Student: The target is a nitroreductase domain-containing protein from the PS1 clade. What is its binding site like?

Tutor: It spans helices, loops and a little strand, mixing charged side chains with aromatic and other nonpolar ones.

Student: Here is the target sequence: MTTVSEAILSRRSIRSFLDKPVPPDLISKIITQAARAPSGGNLQPWYVDIVTEDSHKRLLDLIQTKIASNPTGETKHYDFYPSDLPDKYTNRRRATGAGLYEAMGIAYDDKEARWDAMKLNWAFFGAPVGLFFSIDKFMGKNQWCHLGMLMQNISLLAIENGLATCMQEAWAVYSDTMHEFLNLPEERIFYCGMALGYEDKNAPVNKFITKRENITEFVSFID

And here is the starting design, a 91-residue minibinder: GKGINIENVLDDDDDDDEDIFVLKVVLDVIDDIFDGDKEKAEKFLKKLQKKIDEADEDDSVYDLVMKVLKEYDPNGKGENFLNLYFYIDTM

Tutor: Each variant makes substitutions in the incumbent, the best binder so far, and is compared with it. All structures and outcomes here are model predictions, so experiments might disagree.

Student: Is N75T harmful or helpful to the complex?

Tutor: Helpful, by prediction, and it becomes the incumbent. In this binder loop, asparagine and threonine both rest against the target's Thr75 and share a backbone hydrogen bond with its Lys76. Branched threonine may steady the loop, but those unchanged contacts don't explain the gain.

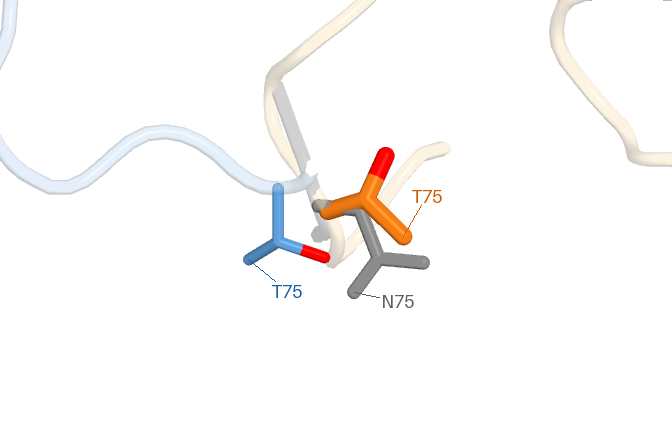
Binder substitution N75T beside target Thr75, with the old side chain gray, the new one orange and the target blue. Here and below, any dashes link polar atoms that lie close in one sampled model; the discussion ignores those that don't recur across predictions.

Student: Is the V29A+I33F variant going to bind the target worse?

Tutor: Yes, it is predicted to be much worse. Val29 and Ile33, in the binder's second helix, both lean on target Thr72. Ala29 hardly reaches it, Phe33 keeps contact, and binder Asp32 loses its hydrogen bonds to it. Shrinking one side chain while enlarging another may spoil the fit, though neither can be blamed individually.

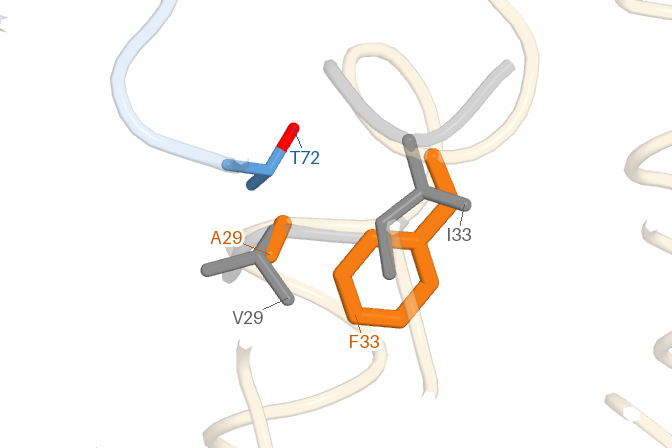
V29A+I33F beside target Thr72.

Student: Comment on whether I88G+T90N favours or disfavours binding.

Tutor: It favours predicted binding, so both join N75T in the incumbent. In the binder's tail, Gly88 largely gives up isoleucine's contact with target Leu100 and Tyr101. Asn90 touches target Thr96, as threonine does, and adds a hydrogen bond to target Arg15. That bond or glycine's flexibility could help the tail settle, but their effects aren't separated.

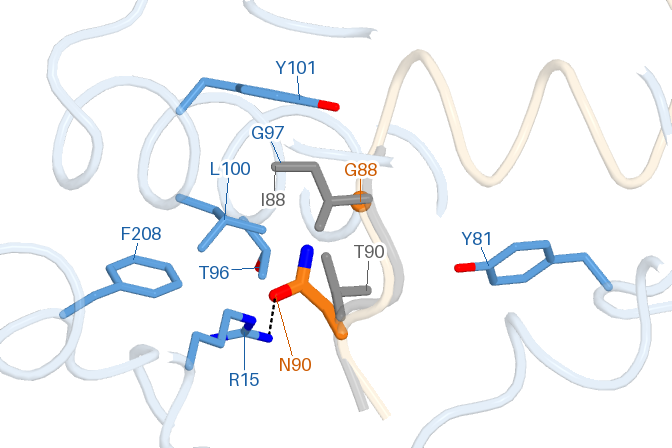
I88G+T90N with target Arg15, Thr96, Leu100 and Tyr101.

Student: Does N90F weaken binding?

Tutor: No, computed binding looks unaffected, and Asn90 stays. Phenylalanine lies against target Met167 and Glu169 instead of Thr96, and its backbone bonds to target Ser13 and Arg15. Binder Met91 takes over the Thr96 contact, suggesting an adaptable tail.

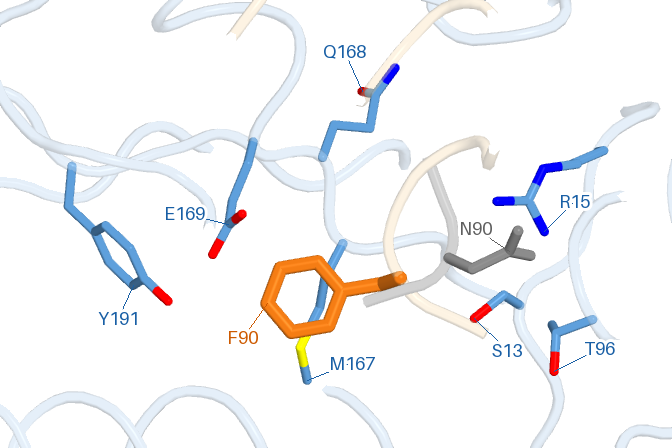
N90F with target Ser13, Arg15, Thr96, Met167 and Glu169.

Student: Rate D32W+Y85Q as a modification to the binder.

Tutor: Most likely very harmful, the predictions say. Tyr85, in the binder's fifth helix, nestles against the target's Arg114, Trp115 and Met118 and hydrogen-bonds to the backbone of its Lys111. Glutamine makes only bonds through its own backbone. Binder Trp32 still touches target Pro71 and Thr72, but without aspartate's hydrogen bonds. Either loss could contribute.

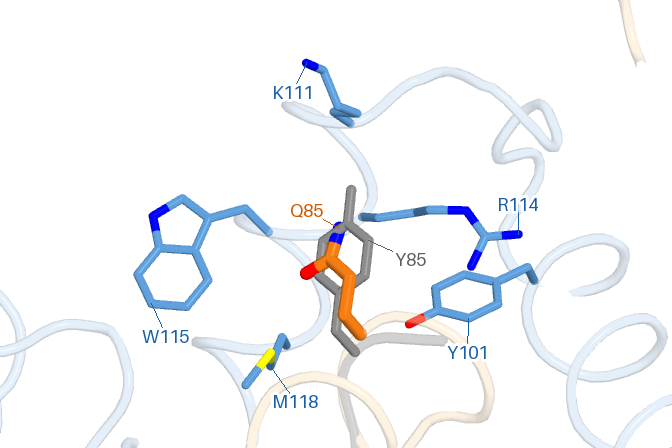
Y85Q with target Lys111, Arg114, Trp115 and Met118.

Student: Is Y62R+G76N harmful or helpful?

Tutor: Harmful, as modelled. Tyr62, in the binder's fourth helix, only grazes target Arg93, while arginine puts a positive charge near target Arg94. Binder position 76 makes little contact either way, but the adjacent Thr75 loses its hold on the target's Thr75 and Lys76. Repulsion or a reshaped loop may outweigh a new salt bridge from binder Asp63 to target Arg94.

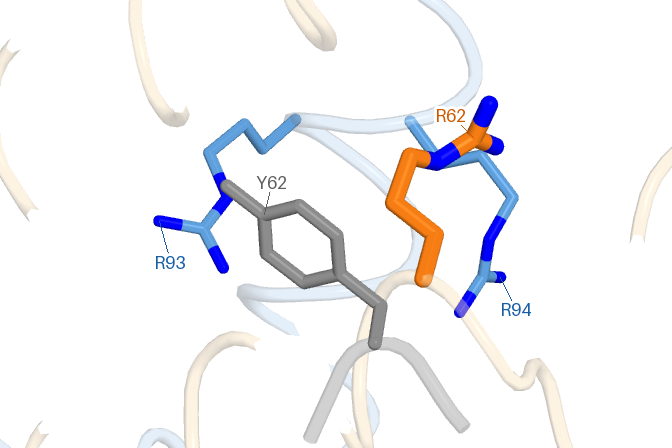
Y62R near target Arg93 and Arg94.

Student: Is the Y85N variant going to bind worse?

Tutor: Yes, predicted binding falls sharply. Asparagine's backbone bonds to target Tyr101 and Arg114, but tyrosine's packing against target Arg114, Trp115 and Met118 disappears, along with its bond to Lys111. This lone substitution shows that position 85 matters, probably because a short polar group cannot cover that surface.

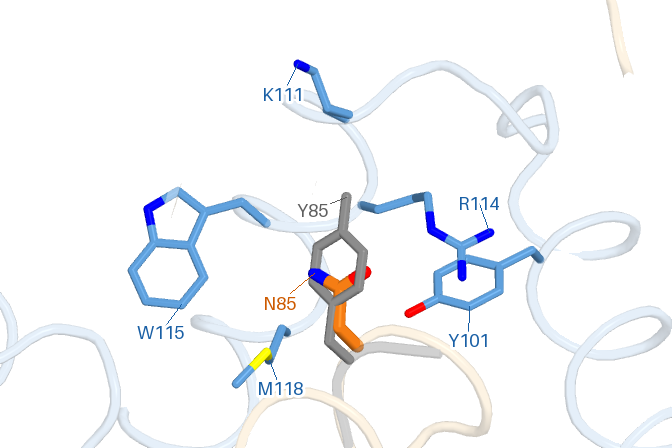
Y85N with target Tyr101, Lys111, Arg114, Trp115 and Met118.

Student: Does Y87F favour or disfavour binding?

Tutor: It does neither in the model, so Tyr87 remains. Both rings lie along target Arg93 and Arg94 from the binder's fifth helix, which suggests the hydroxyl adds little.

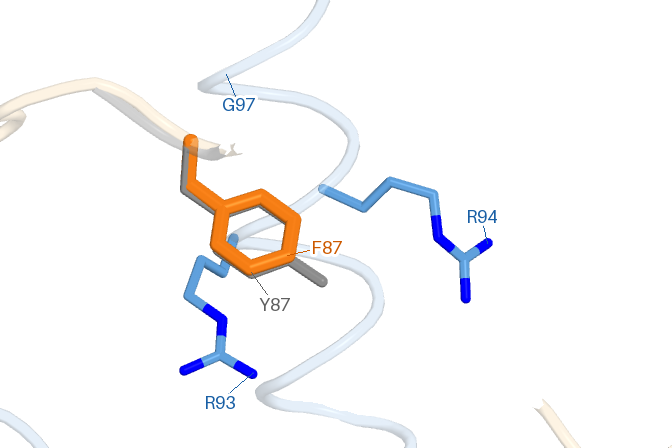
Y87F beside target Arg93, Arg94 and Gly97.

Student: Does F86W+N90M weaken binding?

Tutor: Yes, it is expected to. Binder Phe86 makes a backbone hydrogen bond to target Arg114, whereas tryptophan only brushes that area. Binder Met90 gives up asparagine's bond to target Arg15 and its contact with Thr96. This pair alone cannot tell us which substitution is responsible.

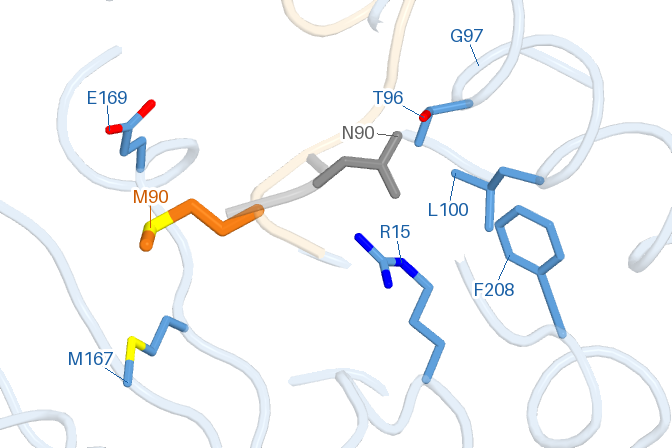
N90M with target Arg15, Thr96 and their neighbours.

Student: How would you rate K67F?

Tutor: Most likely neutral, going by the prediction, and it isn't kept. Lys67, in the binder's fourth helix, scarcely reaches target Asp84, and phenylalanine finds no lasting partner. There seems little to gain or lose here.

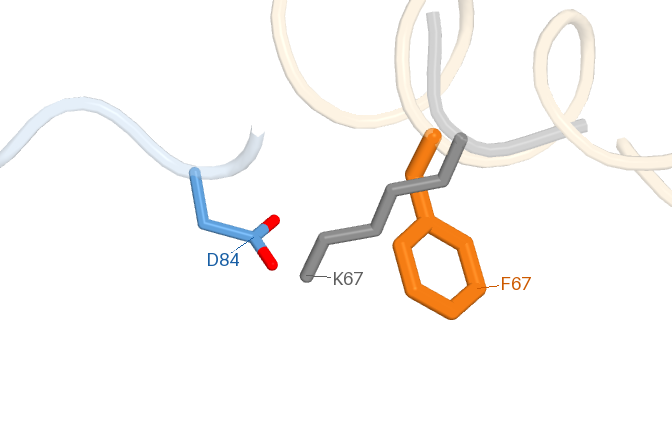
K67F near target Asp84.

Student: Is Y85W+N90D harmful or helpful to the complex?

Tutor: Neither; it is predicted to be roughly neutral, and the incumbent stands. Binder Trp85 lacks tyrosine's bond to the target's Lys111 and contact with its Trp115, but presses against its Lys111, Arg114 and Met118. Another large ring apparently serves. Binder Asp90 turns the hydrogen bond with target Arg15 into a salt bridge.

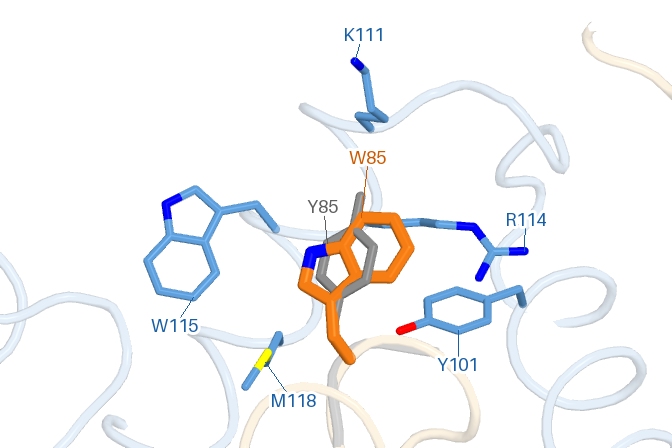
Y85W with target Lys111, Arg114, Trp115 and Met118.

Student: Will the D16F+N90D variant bind worse?

Tutor: No, about equally in the model, so neither is carried forward. In a binder loop, Phe16 touches target Asp109 and removes a pairing of negative charges, while Asp90 again bridges to target Arg15. Both look attractive, so the contacts don't explain the lack of gain.

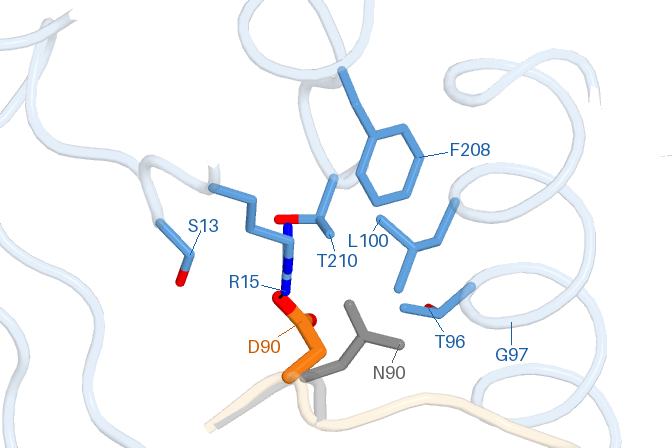
N90D with target Ser13, Arg15 and Thr96.

Student: Comment on whether E79Y+Y85M favours or disfavours binding.

Tutor: It disfavours predicted binding. Binder Glu79 has a salt bridge to the target's Lys76, though it sits near its Asp79. Tyrosine instead rests on that aspartate and bonds to the backbone of target Tyr81 and Ser83. Binder Met85 retains contact with target Arg114, Trp115 and Met118, but drops the bond to Lys111. The cost could come from either position.

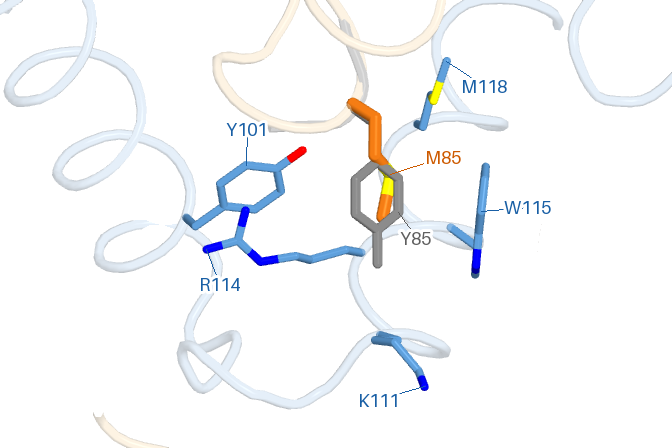
Y85M with target Lys111, Arg114, Trp115 and Met118.

Student: Does F86W alone weaken binding?

Tutor: Yes, by prediction it does. Tryptophan keeps the backbone bond to target Arg114 and adds contact with target Tyr108, so the contacts offer no clear reason. The larger ring may fit awkwardly in the binder's fifth helix, and it could account for the F86W+N90M result too.

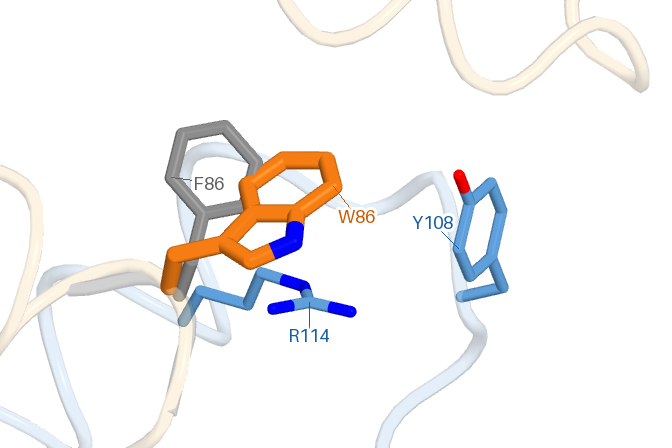
F86W beside target Tyr108 and Arg114.

Student: Rate F81L as a modification.

Tutor: Neutral, most likely, as computed, and Phe81 stays. Leucine preserves phenylalanine's contacts with target Thr72, Trp115 and Met118, missing only Pro71, so nonpolar bulk seems sufficient. Binder Asp32 also loses its side-chain hydrogen bonds to target Thr72 and gains a backbone one, suggesting that those bonds are replaceable.

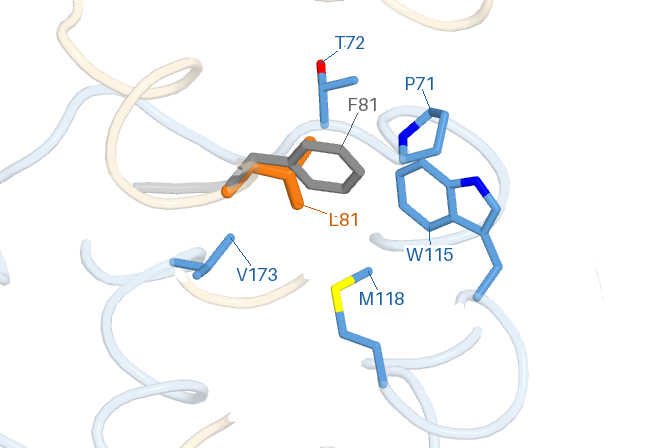
F81L with target Pro71, Thr72, Trp115 and Met118.

Student: Is F81Y+Y85K harmful or helpful?

Tutor: Severely harmful, according to the model. Binder Tyr81 keeps most of phenylalanine's contacts. Binder Lys85 still bonds to the backbone of the target's Lys111 but no longer covers its Arg114, Trp115 and Met118. As with Y85N, lost packing is a plausible cause, though F81Y may contribute.

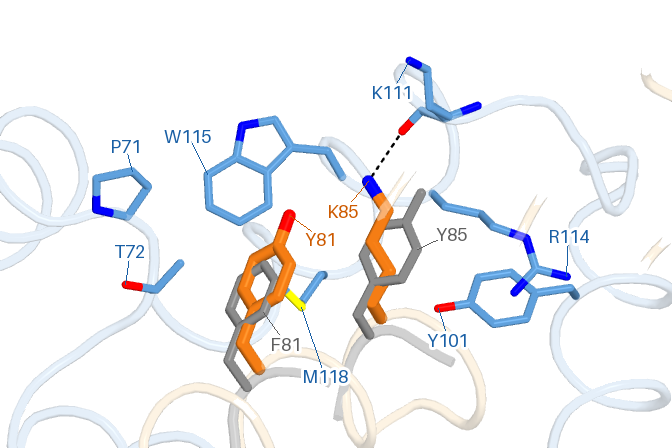
F81Y+Y85K with target Thr72, Lys111, Arg114, Trp115 and Met118.

Student: Which design is best overall?

Tutor: The one carrying N75T+I88G+T90N. It is predicted to bind far better than the starting design, with a confidently modelled interface.

Its sequence is: GKGINIENVLDDDDDDDEDIFVLKVVLDVIDDIFDGDKEKAEKFLKKLQKKIDEADEDDSVYDLVMKVLKEYDPTGKGENFLNLYFYGDNM

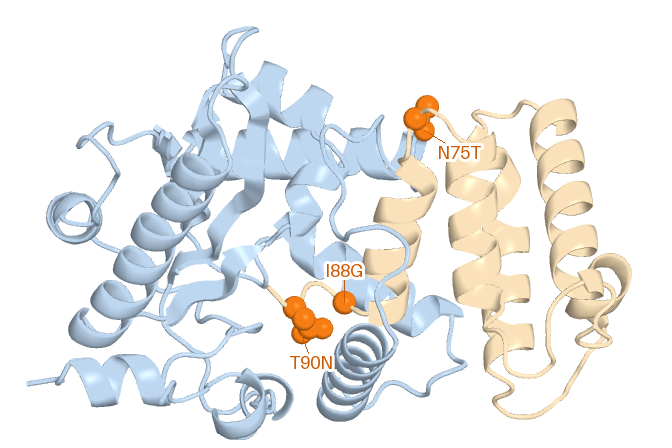
The final complex, with the target pale blue, the binder pale orange and the side chains that differ from the start as orange spheres.

Student: What does this target want from a binder?

Tutor: The predictions favour an interface centred on the binder's fifth helix, above all a large aromatic at position 85 against the target's Arg114, Trp115 and Met118. Tyrosine suits it, and tryptophan appears tolerated. Binder position 81 takes phenylalanine or leucine, 86 prefers phenylalanine to tryptophan, and 87 accepts tyrosine or phenylalanine. Binder Leu84 meets target Met118 and Trp122, though no variant tests it.

Around that helix, the predictions favour threonine at binder position 75 and a tail pairing Gly88 with Asn90, although 90 also tolerates phenylalanine and apparently aspartate. They support keeping binder Val29 and Ile33 together against target Thr72. Binder Glu18 and Asp28 add untested salt bridges to target Arg94 and Lys111.

The clearest things to avoid in the binder are asparagine at 85 and tryptophan at 86. Glutamine or lysine at 85, arginine at 62 and replacing Gly76 or Glu79 also look unfavourable in the predictions, though that evidence comes only from paired substitutions.